# Fitting an antibody Fv to a helical ESAT-6-like protein

A helical surface poses a particular chemical problem: its backbone hydrogen bonds are largely satisfied internally, so a binder must rely mostly on side chains. On this target, an ESAT-6-like protein from Mycobacteriaceae, those side chains mix small nonpolar groups with amides and charges of both signs, and burying a polar group without a partner is costly.

Target sequence: MSQIRHSFAAIEGQLAEMTGTVAVLTAKREEMDSELTTWTNYWHGDAHEAANQFSRRVTSTLDNVITATNNYIKKANIANEEMRAQEATNAAQWA

Starting Fv: VH: EVKLQESGPSLVKPSQTLSLTCSVTGDSITRGNWSWIRQFPGNRLEYMGFVNSLGGTLYNPSLKSRISITRDTSKNQYYLDLNSVTTEDTAVYYCANLFRGYWGQGTTVTVSS VL: DIELTQSPATLSVTPGNSVSISCRASQSVLYFNGEDGLFWYQQKSHESPRLLIKYASRLLSGIPSRFSGSGSGTDFTLSINSVETEDLAVYFCQQFGKTSYTFGGGTKLEIK

Modelled complex:
Amino acid sequence: MSQIRHSFAAIEGQLAEMTGTVAVLTAKREEMDSELTTWTNYWHGDAHEAANQFSRRVTSTLDNVITATNNYIKKANIANEEMRAQEATNAAQWA
Amino acid sequence: EVKLQESGPSLVKPSQTLSLTCSVTGDSITRGNWSWIRQFPGNRLEYMGFVNSLGGTLYNPSLKSRISITRDTSKNQYYLDLNSVTTEDTAVYYCANLFRGYWGQGTTVTVSS
Amino acid sequence: DIELTQSPATLSVTPGNSVSISCRASQSVLYFNGEDGLFWYQQKSHESPRLLIKYASRLLSGIPSRFSGSGSGTDFTLSINSVETEDLAVYFCQQFGKTSYTFGGGTKLEIK
Repeated sequence: MSQIRHSFAAIEGQLAEMTGTVAVLTAKREEMDSELTTWTNYWHGDAHEAANQFSRRVTSTLDNVITATNNYIKKANIANEEMRAQEATNAAQWA
Repeated sequence: EVKLQESGPSLVKPSQTLSLTCSVTGDSITRGNWSWIRQFPGNRLEYMGFVNSLGGTLYNPSLKSRISITRDTSKNQYYLDLNSVTTEDTAVYYCANLFRGYWGQGTTVTVSS
Repeated sequence: DIELTQSPATLSVTPGNSVSISCRASQSVLYFNGEDGLFWYQQKSHESPRLLIKYASRLLSGIPSRFSGSGSGTDFTLSINSVETEDLAVYFCQQFGKTSYTFGGGTKLEIK
């Protein structure tokens, strides 16, 4: 009952903390994109094209990590809420 | 140039839901984090929450039972719903992208009978 | 939650002099990479806040160089060297070290 509710609340708090951390990571990723764009603008010709392709691979990989982490958080929140609702139902059954 | 503009009613009655819209031009709300902040009489600022690039949300724990932040990517808009308002919710409401330093002009909402 | 305490609440200064505004966090806002999740804002009357400084010390483009930020962990300072009359405003700090993203109470800078 209360110990189980404390576990769900602790998980909820951890997921909120992860969400806030991913927000900062997203901001850093955007700063990276700006810095890489500035850097590649000083290059000309084939080196410019190679630098742009490299920057897109790096940012694409980071976007995949951000997306995967956000999807995990979403699924974990849903599972935690479903478990909380089931436990409330179980407790009412014994009342 | 990125612009954020709040819209919605300026007067809401107690116990009703406050609903605001932030219209974003010059950038896509599918990137970054898009926040709501309010400023009370007396200048105190309160962070309310955000919606992220994938529709995930983060809410101030003090508001969690009453707040909902949603978005419509086809309109490039995101929204604030604050349920069960009282006169203590009277404030200027801002939409913002905090990490990039973009703020709307703010909209004053008064909660009064 | 991380509480931010700004001091002083009000500051009165003659143009040309320098001032410092303190922001103290109840918990560290230092990231593992050595940057701090602390921003500084200026808000003039009837305007929205204007971001001055990101990550404790990174001055935004277009902000006058007389503004600077310093500090780390829990203790931060916004400095205005040679205050100008246009600097009349309320100044806020904001933290991004914990999910509440709280603001300081503000410091009103008055020009004499």

All structures and binding effects here are inferred by computation, not observed in experiments. Residues are numbered sequentially along each chain, not by an antibody scheme. Each round mutates the parent, the best design so far. The first parent is the starting Fv, which has no reliable modelled position on the target.

## 1. Heavy F99Y

The predicted result of heavy F99Y is poorer binding. The mutation adds a hydroxyl to an aromatic ring in CDR-H3. Neither variant docks reliably, so contacts cannot explain the decline. Phe99 stays.

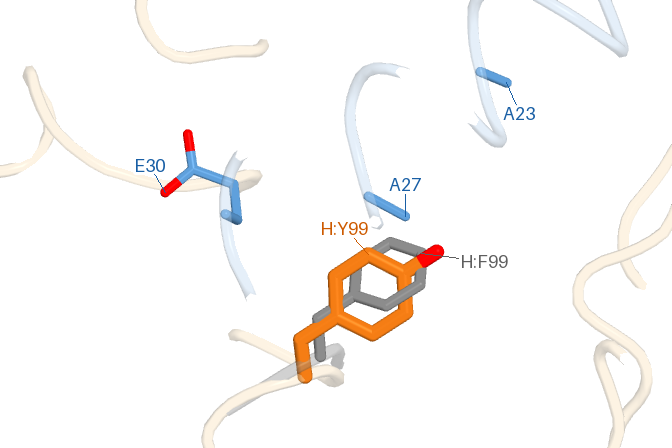
Heavy F99Y with target Ala23, Ala27 and Glu30, the old binder overlaid on the new pose; in close-ups, the old side chain is gray, the new one orange and the target blue. The close-ups each come from a single predicted structure, whose polar contacts are dashed; a bond that most other predictions lack is treated as absent in the text.

## 2. Light R58K

Carrying light R58K, the Fv is predicted to bind about as well as the parent. The mutation preserves a positive charge in CDR-L2, and the new lysine lies near target Lys28, a potentially repulsive neighbor. The parent offers no dependable geometry for comparison. Arg58 is retained.

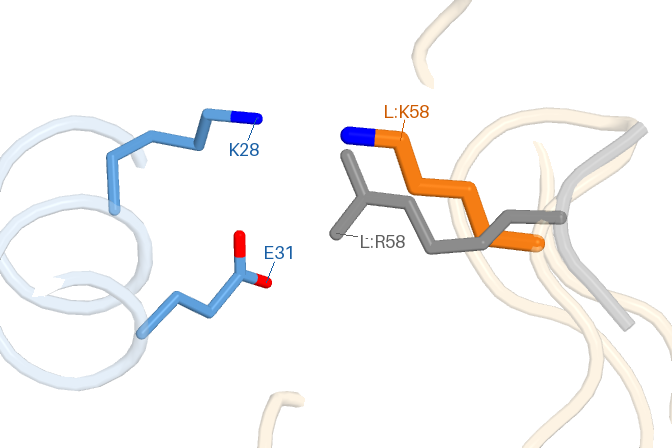
Light R58K with target Lys28 and Glu31.

## 3. Heavy G32L, heavy F50L and light F96Y

With heavy G32L, heavy F50L and light F96Y, the modelled complex seems more loosely bound. These mutations add bulk to CDR-H1, remove a ring from CDR-H2 and add a hydroxyl to CDR-L3, respectively. Docking remains uncertain, and none can be singled out as the cause. All are discarded.

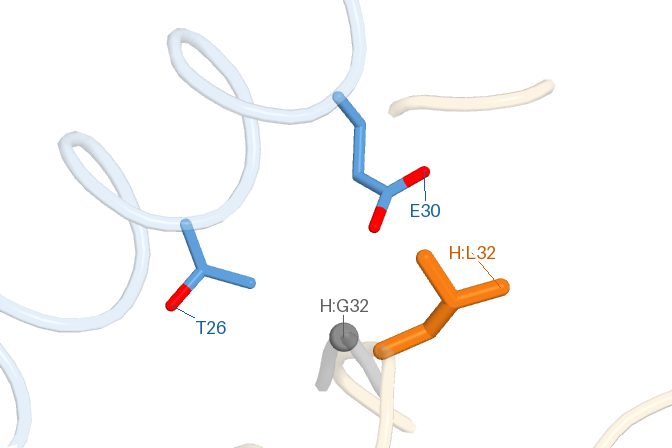
Heavy G32L with target Thr26 and Glu30.

## 4. Light N33D

The expected effect of light N33D is stronger binding. Where the parent has no reliable placement, the model now shows Asp33 of CDR-L1 forming a salt bridge with target Lys28. Aspartate is close to asparagine in size, so its charge plausibly supplies the anchor. This design becomes the parent.

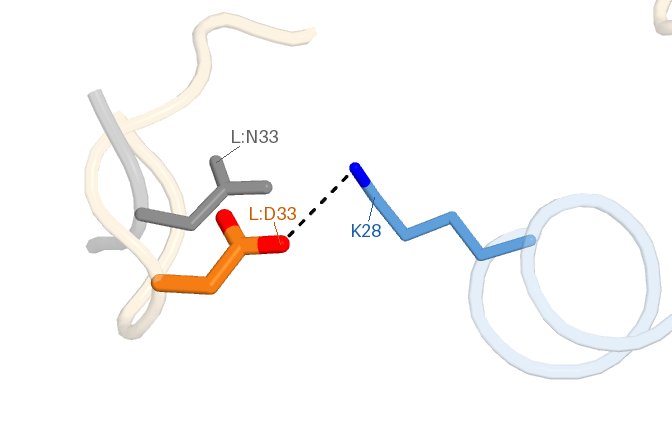
Light N33D with target Lys28.

## 5. Light Y55K

For light Y55K, the prediction is poorer binding. Tyr55 in CDR-L2 rests against target Lys28 and Glu31 and hydrogen-bonds to the latter. Lysine forms a salt bridge with Glu31 but brings positive charge near Lys28.

Light Phe32 gains nonpolar contacts, yet light Lys54 and Lys98 lose their salt bridges to target Glu31 and Glu17. An uncharged ring probably suits this spot between opposite charges better, and Tyr55 stays.

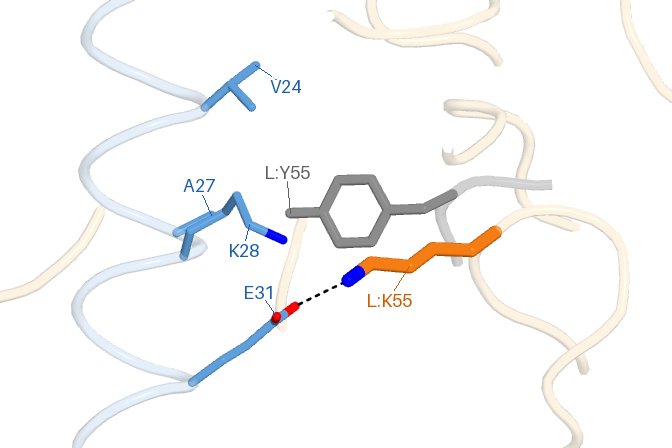
Light Y55K with target Val24, Ala27, Lys28 and Glu31.

## 6. Light D33A

Carrying light D33A, the Fv is expected to bind worse than the parent. Alanine gives up the salt bridge to target Lys28 and makes no lasting contact, while light Tyr31 and heavy Leu58 lose packing against target Lys28 and Thr19. Both asparagine and alanine fall short of aspartate, which suggests that the negative charge matters. Asp33 is kept.

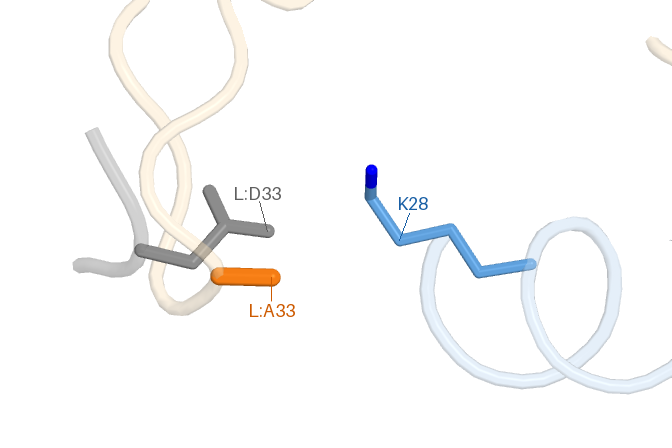
Light D33A with target Lys28.

## 7. Heavy G56N

With heavy G56N, the predicted complex seems more tightly bound. Gly56 in CDR-H2 makes no persistent contact, whereas asparagine hydrogen-bonds to both the side chain and the backbone of target Asn70. Heavy Leu54 also gains a backbone hydrogen bond to target Lys74, although heavy Leu58 loses contact with target Thr19.

An amide can both donate and accept hydrogen bonds, which probably helps fasten the loop to this polar patch. The mutation is carried forward.

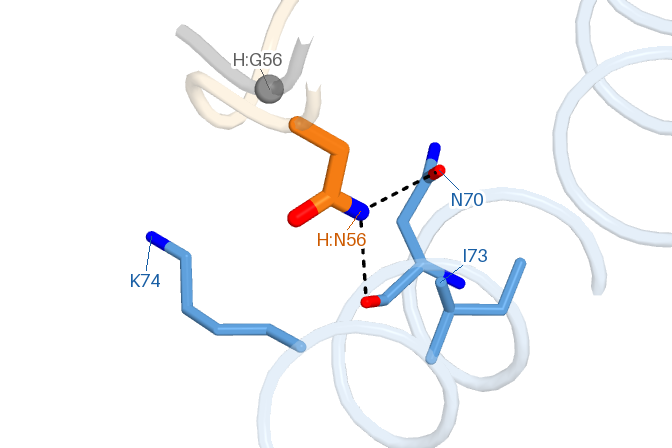
Heavy G56N with target Asn70, Ile73 and Lys74.

## 8. Heavy N52L

Heavy N52L is expected to make binding neither stronger nor weaker. This CDR-H2 position trades a hydrogen bond to target Asn70 for nonpolar contact with target Ala23. Heavy Asn33 and Phe99 lose their hold on Ala23, while the light chain gains packing against target Glu17, Thr21 and Lys28. The gains and losses appear to cancel, and the parent stands.

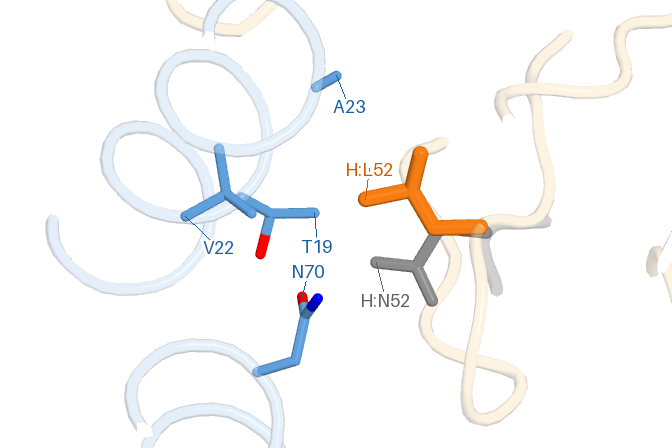
Heavy N52L with target Thr19, Val22, Ala23 and Asn70.

## 9. Heavy L58Q

The computed outcome of heavy L58Q is poorer binding. Leu58 in CDR-H2 sits against target Ala16, but glutamine only grazes Ala16, Thr19 and Gly20. Light Tyr101 also loses its hydrogen bond to the target Gly20 backbone, though light Asp33 and Lys98 gain packing. In this setting, the amide seems to surrender a nonpolar contact without finding a polar partner. Leu58 remains.

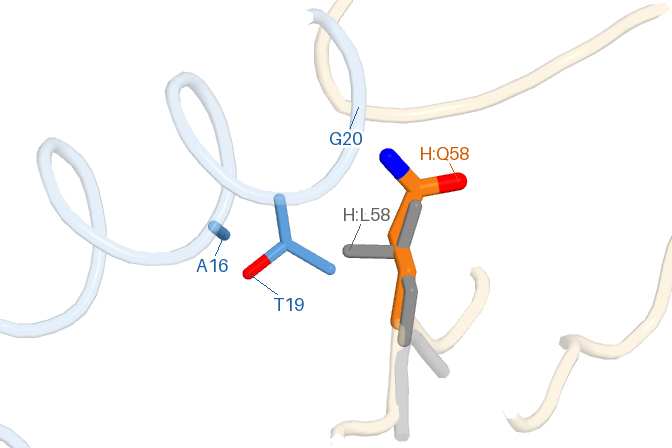
Heavy L58Q with target Ala16, Thr19 and Gly20.

## 10. Light Y31F

Carrying light Y31F, the Fv is predicted to bind much like the parent. Either ring at this CDR-L1 position lies against target Val24 and Lys28, so the hydroxyl appears dispensable. Light Phe32 gains contact with target Val24 and Leu25, while light Tyr55 and Tyr101 lose contacts with target Lys28 and Gly20. The parent is unchanged.

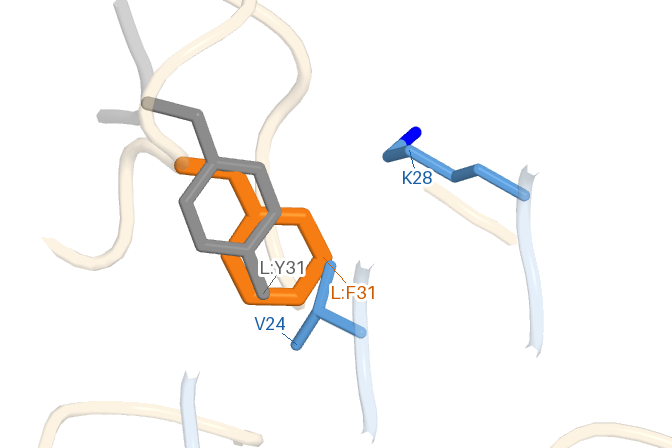
Light Y31F with target Val24 and Lys28.

## 11. Light Y31A

With light Y31A, the modelled complex seems just as tightly bound. Alanine loses the ring's contacts with target Val24 and Lys28, but neighboring light Phe32 now covers target Thr21, Val24 and Leu25. That compensation may explain why position 31 tolerates such a small residue. The mutation is not adopted.

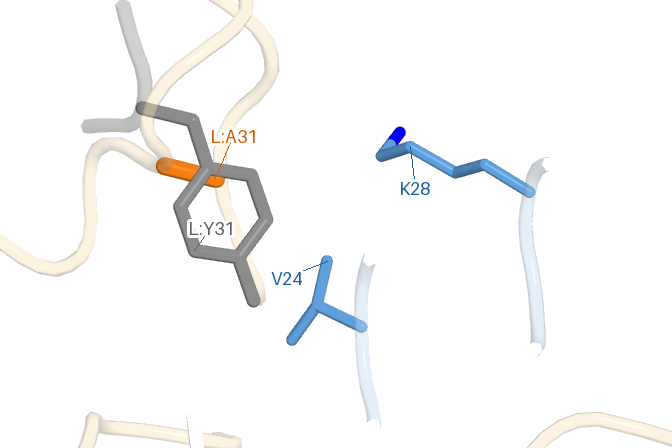
Light Y31A with target Val24 and Lys28.

## 12. Light T99E

Light T99E is expected to leave binding strength about the same. Like threonine, glutamate at this CDR-L3 position contacts target Ala16 and Glu17, but it places a negative charge beside Glu17. A new salt bridge between heavy Arg100 and target Glu30 may offset that repulsion. Thr99 stays.

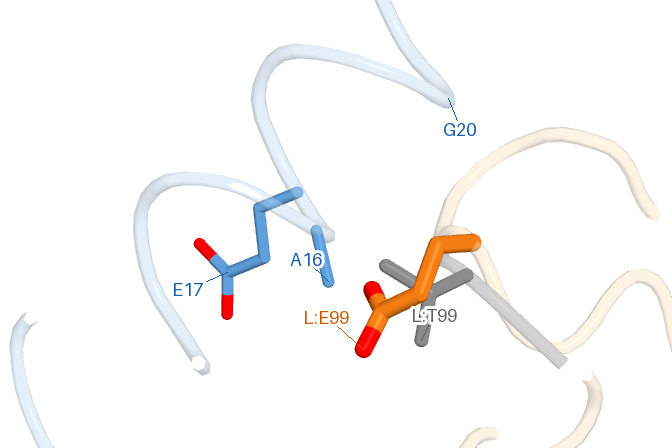
Light T99E with target Ala16, Glu17 and Gly20.

## 13. Heavy N52L, heavy L58Q and light Y31F

For heavy N52L, heavy L58Q and light Y31F together, the prediction is improved binding. Heavy Leu52 exchanges the hydrogen bond to target Asn70 for packing against Val22 and Ala23. Heavy Gln58 replaces leucine's nonpolar contact with a hydrogen bond to the target Ala16 backbone. Light Phe31 keeps contact with target Val24 but not Lys28.

Elsewhere, heavy Ser53 gains a hydrogen bond to target Asn70, and light Phe32 gains packing against target Thr21 and Val24. Heavy Asn33 releases target Ala23, and heavy Asn56 bonds only to the backbone of Asn70.

Individually, these mutations are predicted to be neutral or harmful, so the benefit belongs to the combination. A shift in CDR-H2 may give glutamine the partner it lacks in round 9. All three enter the parent.

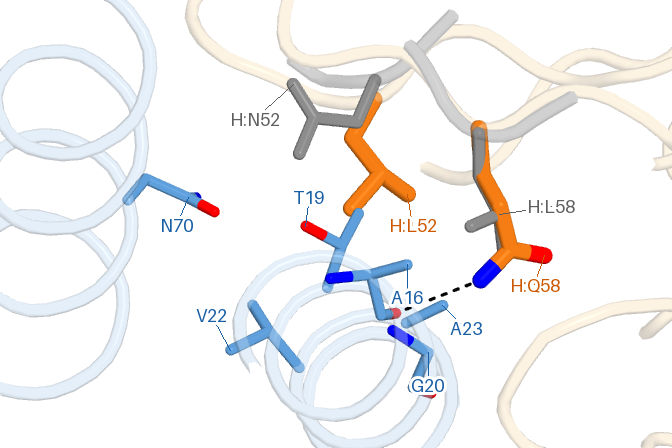
Heavy N52L and L58Q with target Ala16, Thr19, Gly20, Val22, Ala23 and Asn70.

## 14. Heavy L52N, heavy N56L and light F32S

Carrying heavy L52N, heavy N56L and light F32S, the Fv is predicted to bind far worse than the parent. Heavy Asn52 regains its hydrogen bond to target Asn70 but gives up Val22 and Ala23. Heavy Leu56 touches target Asn70, Ile73 and Lys74 but cannot replace the amide's hydrogen bond. Light Ser32 loses the ring's packing against target Thr21, Val24 and Leu25.

Heavy Asn33 recovers target Ala23, but heavy Ser53 loses its bond to Asn70. Disrupting polar and nonpolar anchors together could explain the large drop, though each mutation's share is unknown. None is kept.

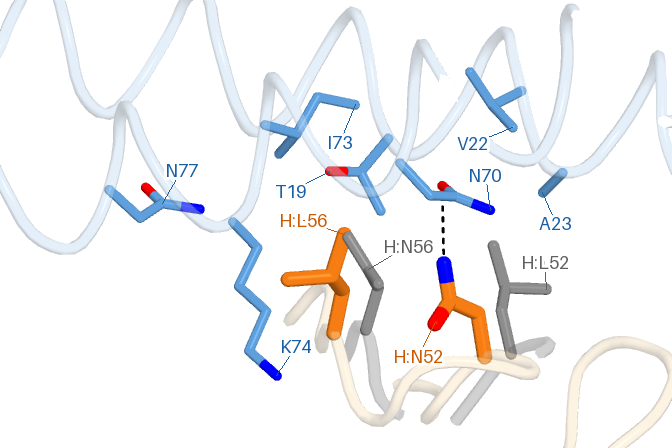
Heavy N56L and L52N with target Thr19, Val22, Ala23, Asn70, Ile73, Lys74 and Asn77.

## 15. Light Y101S

With light Y101S, the predicted complex seems more loosely bound. Tyr101 in CDR-L3 only brushes target Ala23, and serine makes no sustained contact, so direct interactions explain little. Heavy Asn56 regains a bond to target Asn70, but heavy Ser53 loses one, and light Thr99 leaves target Ala16. The ring may support the surrounding loops, and it is retained.

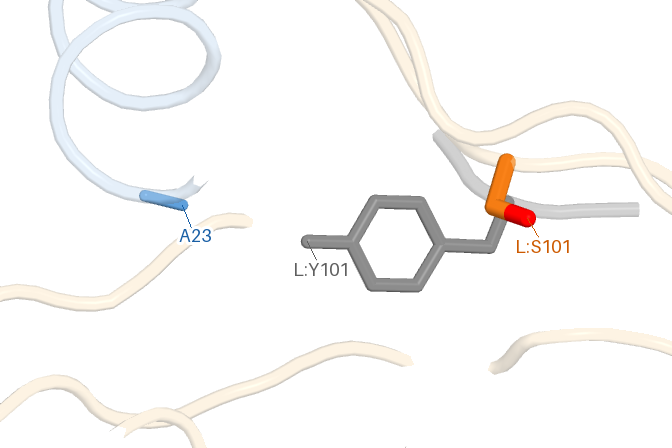
Light Y101S with target Ala23.

## Final design and target preferences

The best design comes from round 13 and carries heavy N52L, G56N and L58Q with light Y31F and N33D. It is predicted to bind far better than the starting Fv, with moderate confidence in the modelled interface.

Final Fv: VH: EVKLQESGPSLVKPSQTLSLTCSVTGDSITRGNWSWIRQFPGNRLEYMGFVLSLGNTQYNPSLKSRISITRDTSKNQYYLDLNSVTTEDTAVYYCANLFRGYWGQGTTVTVSS VL: DIELTQSPATLSVTPGNSVSISCRASQSVLFFDGEDGLFWYQQKSHESPRLLIKYASRLLSGIPSRFSGSGSGTDFTLSINSVETEDLAVYFCQQFGKTSYTFGGGTKLEIK

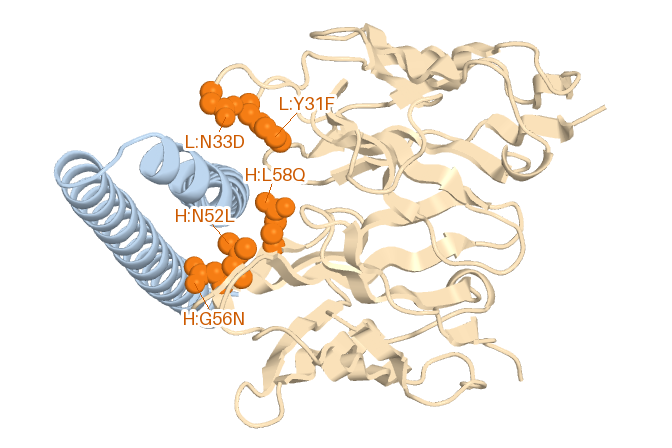
The whole final complex, with the target pale blue, the binder pale orange and side chains that differ from the start as orange spheres.

The predictions favor nonpolar cover for the target stretch from Thr19 to Ala27, supplied by heavy Phe50, Leu52 and Phe99 and light Phe31 and Phe32. The ring at light 31 appears replaceable when Phe32 is present. Around target Asn70, they favor hydrogen-bonding side chains, here heavy Ser53 and Asn56, alongside packing from heavy Leu54. Glutamine at heavy 58 is favored only in the combination where it reaches the target Ala16 backbone.

Target Lys28 calls for a carboxylate, most clearly light Asp33, with light Glu35 also pairing with it. The uncharged ring of light Tyr55 spans target Lys28 and Glu31. Light Lys54, light Arg58 and heavy Lys64 complement target Glu31, Glu35 and Glu12, respectively.

The models disfavor removing the charge at light 33, placing lysine at light 55, shrinking light Tyr101 to serine, and stripping the polar and nonpolar anchors together.